# Fitting a minibinder to Vibrio methylglyoxal synthase

The surface in question on Vibrio methylglyoxal synthase was a patch of helices and an adjoining loop, where polar side chains surrounded a proline and exposed leucines. A 93-residue minibinder covered it, mainly with its first and third helices.

Target sequence: MKKITRTLPSKKRIALVAHDGMKHDLLIWVQRNLSALQNHQLVATSTTAQYLSMNTPLHLERLSSGPMGGDQQIGARITEGEIDVLVFFWDPLDAHPHQFDVIALLRLATVWNIPVATNPSSADLLFGNHQLGEVMPITIPDTPTCVYQQR

Starting binder: HDDDDDDDDDDDDDESEAELRKVFNKLIKKMFEIFPKNGNEISSPKDLKSAKKILKKMKKNAKKFSSDSELSDFEKRSIEFLERKVELYEEAQ

This is the structural model for those sequences.
Amino acid sequence: MKKITRTLPSKKRIALVAHDGMKHDLLIWVQRNLSALQNHQLVATSTTAQYLSMNTPLHLERLSSGPMGGDQQIGARITEGEIDVLVFFWDPLDAHPHQFDVIALLRLATVWNIPVATNPSSADLLFGNHQLGEVMPITIPDTPTCVYQQR
Amino acid sequence: HDDDDDDDDDDDDDESEAELRKVFNKLIKKMFEIFPKNGNEISSPKDLKSAKKILKKMKKNAKKFSSDSELSDFEKRSIEFLERKVELYEEAQ
Repeated sequence: MKKITRTLPSKKRIALVAHDGMKHDLLIWVQRNLSALQNHQLVATSTTAQYLSMNTPLHLERLSSGPMGGDQQIGARITEGEIDVLVFFWDPLDAHPHQFDVIALLRLATVWNIPVATNPSSADLLFGNHQLGEVMPITIPDTPTCVYQQR
Repeated sequence: HDDDDDDDDDDDDDESEAELRKVFNKLIKKMFEIFPKNGNEISSPKDLKSAKKILKKMKKNAKKFSSDSELSDFEKRSIEFLERKVELYEEAQ
């Protein structure tokens, strides 16, 4: 299996997603980390973006809601090298409403080797690291259909 | 120079802009110290007074930006965010 280097820019494109039961935890974490987050480009599914925009001064690019395909939009961007970090606070205590969405996004983040945080403790460690603001090389699969352009 | 007020010395464009951004960052930090641990809402007249004081300082600082520099989008939205929180509290009174 061939592998190539993708360079994550110093200004990261960060996807922020939370299940309904975890949206408050995501908000608290975001508010605690505004200084780091203001330096990056943020994208979120519709309901997550609306919730964060009402409760913080951050700008978030708004995708479709989950039911209307917002998770698939994030997944497509991960595959195309247009997402650099995934913060996904999924709710393991909620019975079966979105388990396939979780698996699908985490699988793509793993395939494409981007940093992932699925809970506040992991997100704190990730965003407390000074390397988040630096250019970061990562190794990804080399596929004939990869749309990411290396610079 | 006018020495009676702290906010009139801005004749060095690069340092003045950098200092203006430092002031905004300090004000944004103070803004989130007003919001209690339980929410993002102004919950008392004391917090309202503090929020209005911070908002006044943000707006005063914003007016110091020259024609060749401007507030970041985050700084603009921080002013708008605090304005909305003040309005919501006052409408609820």

Every structure and outcome here was computed, and none was checked by experiment. Each mutant was built on the best design so far, initially the starting binder.

## Helix 3 and the target's proline loop

The first mutant paired p.Phe74Val with p.Arg77Lys, and its predicted interface was far worse than the starting design's. On the binder's helix 3, Phe74 had lain against the target's Gln38, Pro57 and Leu58, and Arg77 against Pro57 and His59. The shorter replacements may have covered this loop poorly, though the mutant could not be placed reliably.

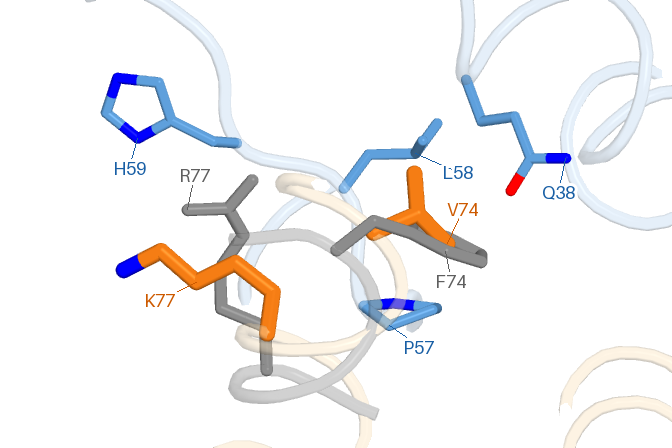
The swaps p.Phe74Val and p.Arg77Lys beside Gln38, Pro57, Leu58 and His59, with old side chains gray, new ones orange and target residues blue. These views use one predicted model apiece and draw its polar contacts as dashes; a bond that most other predictions lack is treated as absent in the text.

Versus the best design so far, p.Asn40Gln with p.Arg77Ile was probably a much weaker binder. Asn40, in a binder loop, had hydrogen-bonded to the target's Gln31. Glutamine lengthened that side chain, while isoleucine removed arginine's reach and charge. No clear binding position emerged.

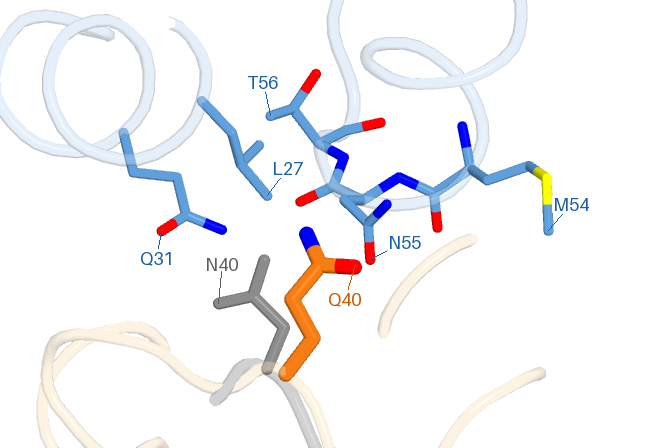
The p.Asn40Gln swap, overlaid on the earlier pose, near target Leu27, Gln31 and Asn55.

With p.Ser78Tyr and p.Arg84Met, both on helix 3, predicted affinity fell sharply. Little Ser78 had sat against the target's Pro57, while Arg84 only grazed Met54. A tyrosine ring might have crowded the proline, but the mutant's placement was uncertain and neither swap was tested alone.

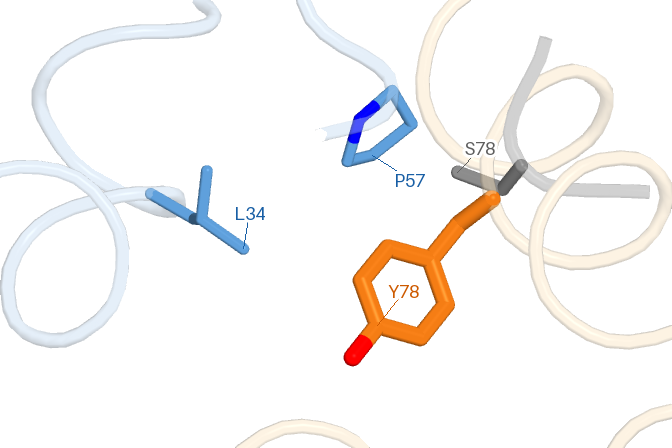
The p.Ser78Tyr swap near target Leu34 and Pro57.

On its own, p.Arg77Gln lowered predicted binding and left the docking in doubt. Glutamine is polar but shorter and uncharged, suggesting that polarity alone could not replace arginine beside the target's Pro57 and His59.

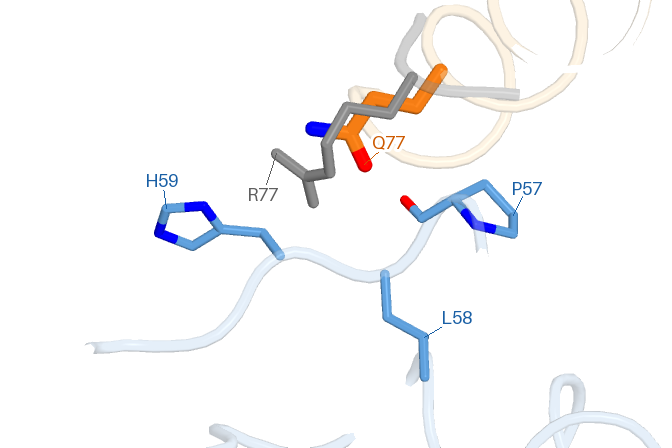
The p.Arg77Gln swap beside target Pro57, Leu58 and His59.

The mutant carrying p.Phe32Tyr and p.Phe74Trp looked like a far worse binder in the model. Phe32, on helix 1, had nestled against the target's Gln31, Leu34 and Pro57. Adding a hydroxyl there and a larger ring at 74 may have disturbed the fit around the proline; no dependable pose was found.

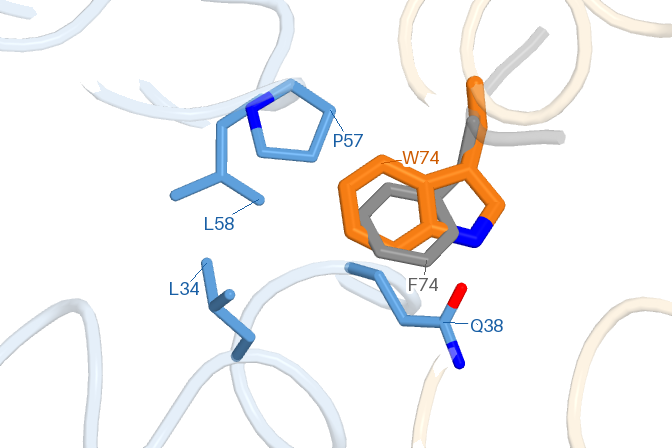
The p.Phe74Trp swap among target Leu34, Gln38, Pro57 and Leu58.

For p.Arg77Met, the predicted interface was far worse, with no settled placement. Methionine is long and flexible enough to mimic arginine's stalk, so the loss hinted that the target's loop also needed the charged, hydrogen-bonding tip.

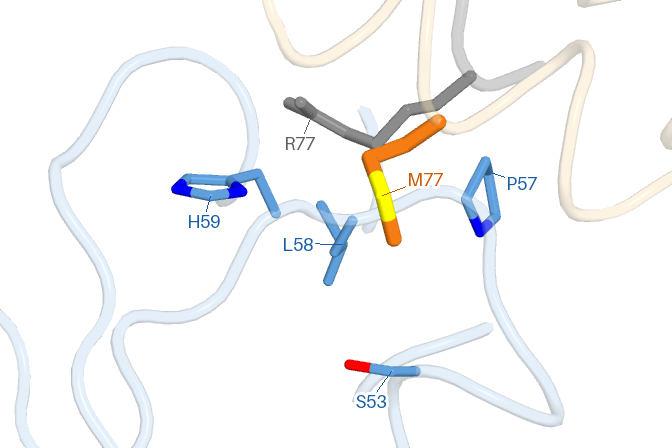
The p.Arg77Met swap near target Ser53, Pro57, Leu58 and His59.

## Along helix 3, between the target's Met54 and Gln38

Against the best design so far, p.Arg84Met with p.Lys85Thr was probably the weaker binder. Arg84 had only brushed the target's Met54, and Lys85 its Met54 and Asn55. Two long, positive side chains were lost, but such faint contacts did little to explain why the docking became uncertain.

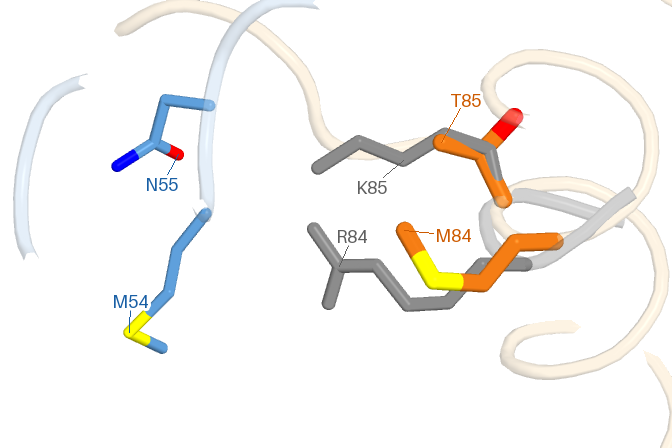
The swaps p.Arg84Met and p.Lys85Thr beside target Met54 and Asn55.

With p.Asn40Asp and p.Arg77Asp, expected affinity dropped steeply, and the binder found no convincing position. The first swap removed a hydrogen-bond donor facing the target's Gln31. The second put a short, negative side chain where a long, positive one had met the loop. Either could have hurt.

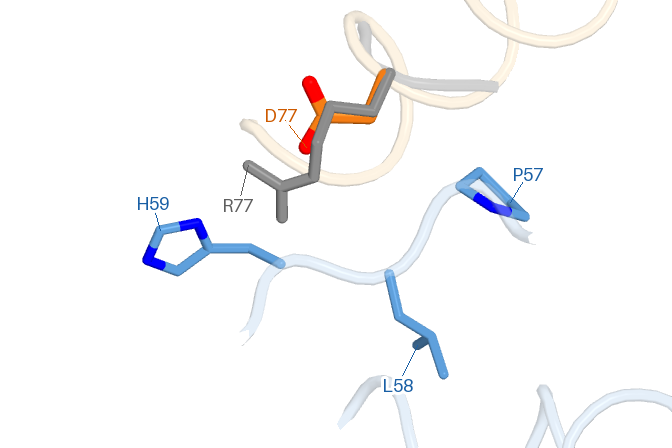
The p.Arg77Asp swap, overlaid on the earlier pose, near target Pro57, Leu58 and His59.

Together, p.Arg77Thr and p.Phe81Thr greatly lowered predicted binding. Phe81 had covered the target's Asn55, Thr56 and Pro57. Two small, polar threonines probably left much of that loop bare, although the mutant's pose was too doubtful to tell.

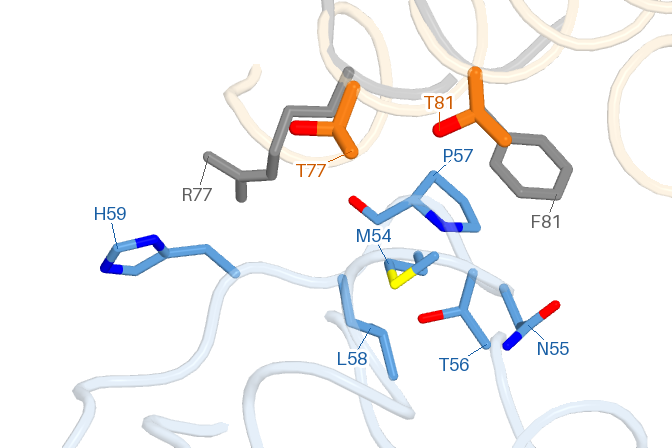
The swaps p.Arg77Thr and p.Phe81Thr, overlaid on the earlier pose, along target Met54 through His59.

The combination of p.Phe74Tyr and p.Arg77Ala looked like a much poorer binder, without a trustworthy modelled pose. Tyrosine kept a ring for the target's Gln38, Pro57 and Leu58, but alanine removed nearly all of arginine's side chain, whose loss alone had already been costly.

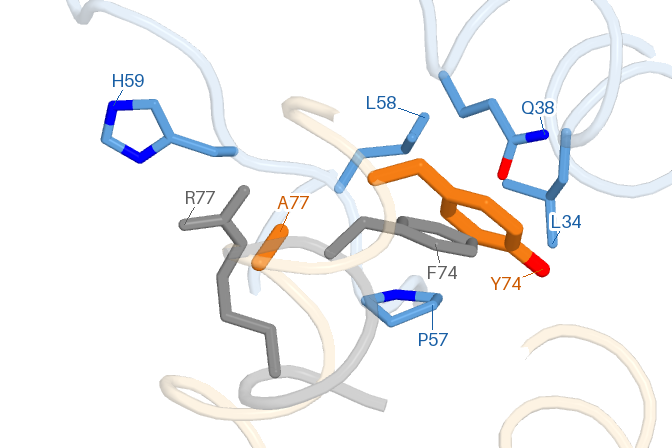
The swaps p.Phe74Tyr and p.Arg77Ala near target Gln38, Pro57, Leu58 and His59.

Pairing p.Phe74Tyr with p.Ser78Asp also gave a far worse predicted interface and an unresolved placement. Arg77 remained this time. Aspartate may have been hard to bury against the target's nonpolar Pro57, but its effect could not be separated from tyrosine's.

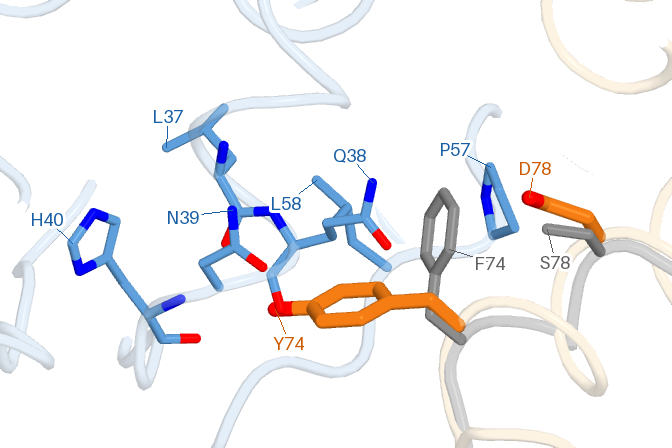
The swaps p.Phe74Tyr and p.Ser78Asp, overlaid on the earlier pose, near target Gln38, Pro57 and Leu58.

## Helix 1, the loop after it and the target's helical face

Versus the best design so far, p.Pro36Ile was probably the stronger binder. Pro36, on helix 1, had made no lasting contact with the target, whereas isoleucine rested against Ile28, Gln31 and Arg32. Its branched hydrocarbon plausibly suited Ile28 and the nonpolar stems of the other two, and removing proline may have steadied the helix. The binder's Asn25 also gained a hydrogen bond to the target's Gln38. This mutant became the best design so far.

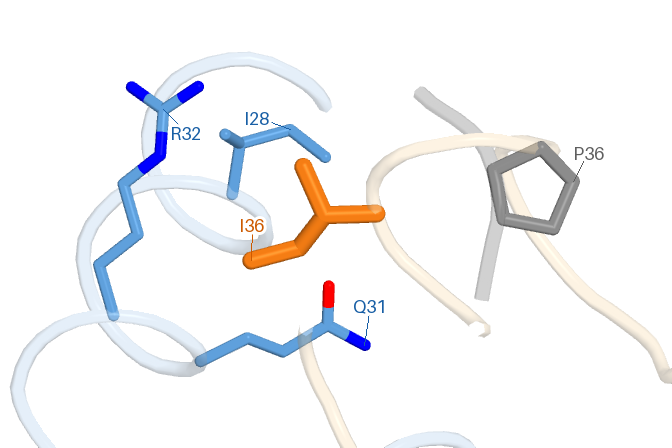
The p.Pro36Ile swap, with both binders overlaid, beside target Ile28, Gln31 and Arg32.

When p.Lys29Gln and p.Phe74Tyr were added, predicted affinity decreased. Lys29, on helix 1, had no regular partner on the target, while Phe74 still met Gln38, Pro57 and Leu58. The mutant could not be docked with confidence, so its contacts offered no explanation.

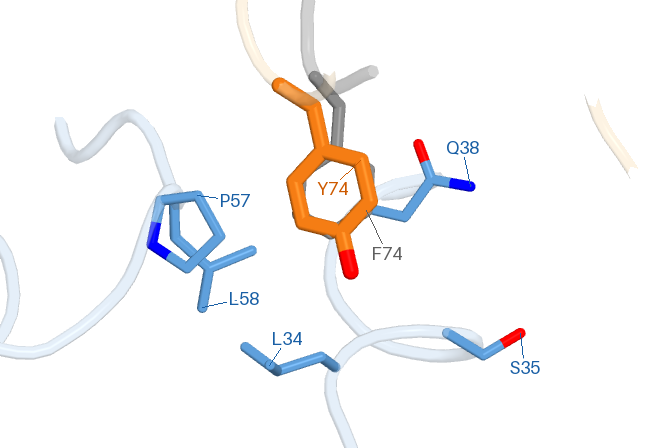
The p.Phe74Tyr swap near target Leu34, Ser35, Gln38, Pro57 and Leu58.

Combining p.Lys29Gln with p.Asn40Arg lowered computed binding. Neither original residue touched the target consistently in the best design so far. Gln29 now skimmed the target's Ser35 and Arg40 leaned on Asn55, but these added contacts did not account for the decline.

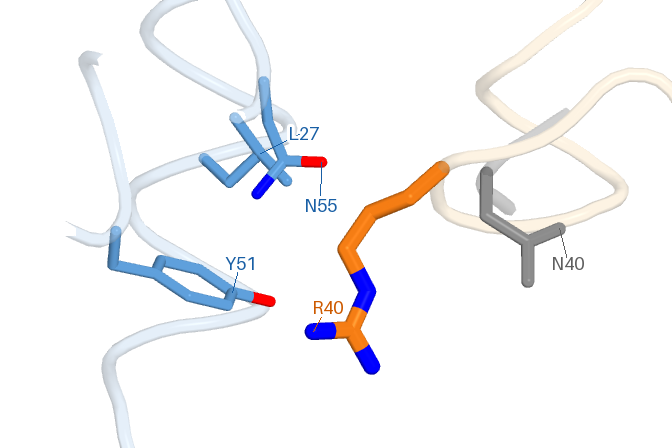
The p.Asn40Arg swap near target Leu27, Tyr51 and Asn55.

## The side chains flanking the target's Pro57

Alone, p.Phe74Tyr looked like a worse binder in the prediction. Tyrosine met the same target residues as phenylalanine, Gln38, Pro57 and Leu58, but the binder's Asn25 lost its hydrogen bond to Gln38. The added hydroxyl may have shifted the local fit with nothing to compensate.

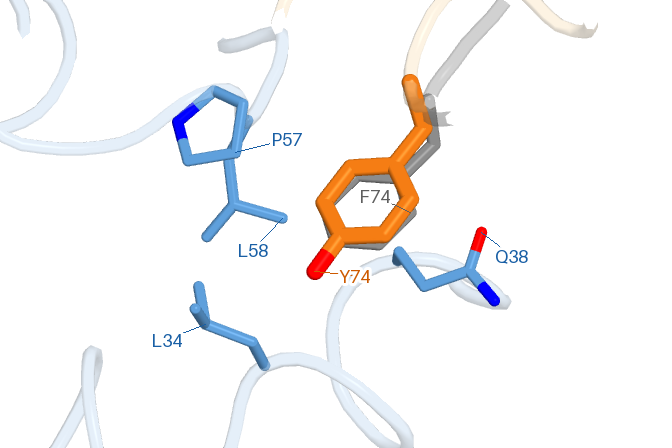
The p.Phe74Tyr swap among target Leu34, Gln38, Pro57 and Leu58.

For p.Phe74Tyr with p.Phe81Ile, the predicted interface was far better than that of the best design so far. Phe81 had by now been touching only the target's Asn55 and Thr56; Ile81 reached Pro57 too. Tyr74 kept Gln38 and Pro57 but left Leu58. The binder's Asn40 settled against Leu27 and Asn55, hydrogen-bonding to the latter, while Ser78 lost touch with Pro57 and the Asn25 bond to Gln38 disappeared.

Only Ile81 distinguished this mutant from the previous one, so it made the difference when Tyr74 was present. Its compact, nonpolar shape perhaps let the binder seat better on the loop. Both swaps were carried forward.

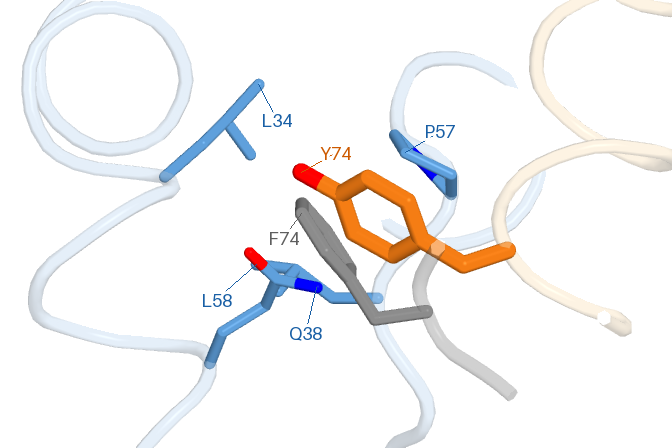
The p.Phe74Tyr swap of this pair near target Leu34, Gln38, Pro57 and Leu58.

## Helix 1 at the target's Gln31 and Arg32

Versus the best design so far, p.Ile36Met was probably the weaker binder. Methionine touched the target's Gln31 and Arg32 just as isoleucine had, and the binder's Phe32 gained contact with Thr56. The contacts left the loss unexplained, though a more flexible side chain may cost more to hold in place.

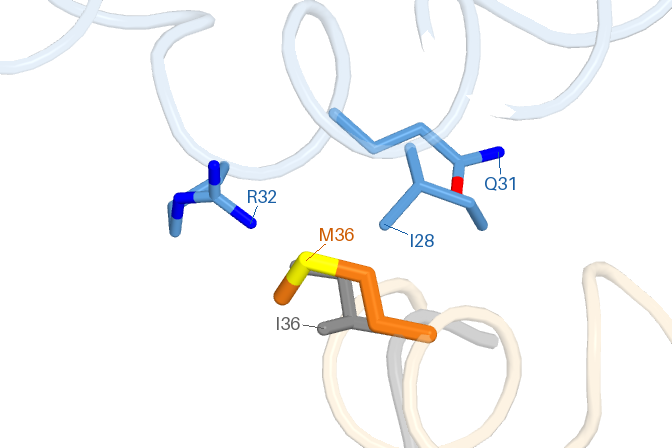
The p.Ile36Met swap beside target Ile28, Gln31 and Arg32.

## What this target wants

The best design overall carried p.Pro36Ile, p.Phe74Tyr and p.Phe81Ile. Its interface was confidently modelled and predicted to be far better than the starting one.

Final binder: HDDDDDDDDDDDDDESEAELRKVFNKLIKKMFEIFIKNGNEISSPKDLKSAKKILKKMKKNAKKFSSDSELSDYEKRSIEILERKVELYEEAQ

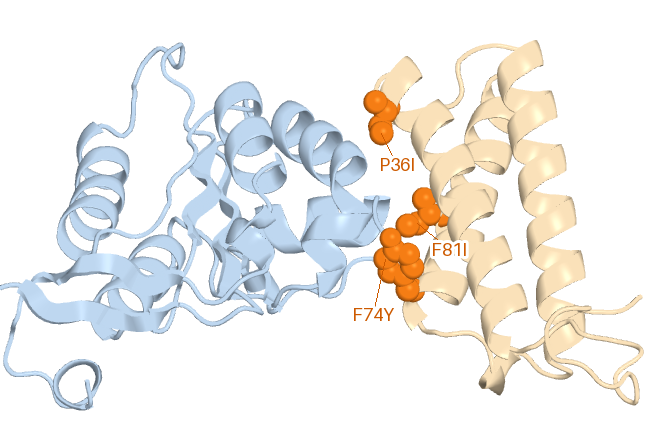
The final complex, with the target pale blue, the binder pale orange and the changed side chains as orange spheres.

The predictions favored surrounding the target's Pro57 with nonpolar surface: the binder's Phe32, a ring at 74 and isoleucine at 81. Tyrosine at 74 came out ahead only alongside Ile81, which was never tried without it. At binder position 36, branched isoleucine was preferred to proline or methionine against the target's Gln31 and Arg32.

They also favored keeping the binder's Arg77, which in the final model lay on Pro57 and hydrogen-bonded to the backbone of the target's Ser53, Thr56 and Leu58. That may explain why every mutant replacing it fared worse. The binder's Asn40, Arg84 and Lys85 all hydrogen-bonded to the target's Asn55, with Asn40 also bonding to Gln31 and Arg84 to the Met54 backbone, so polar side chains appeared to suit this rim.

The clearest change to avoid was losing Arg77. On weaker evidence from paired swaps, the predictions also disfavored bulk or negative charge at binder position 78, valine or tryptophan at 74, tyrosine at 32, threonine at 81, and replacing Asn40, Arg84 or Lys85.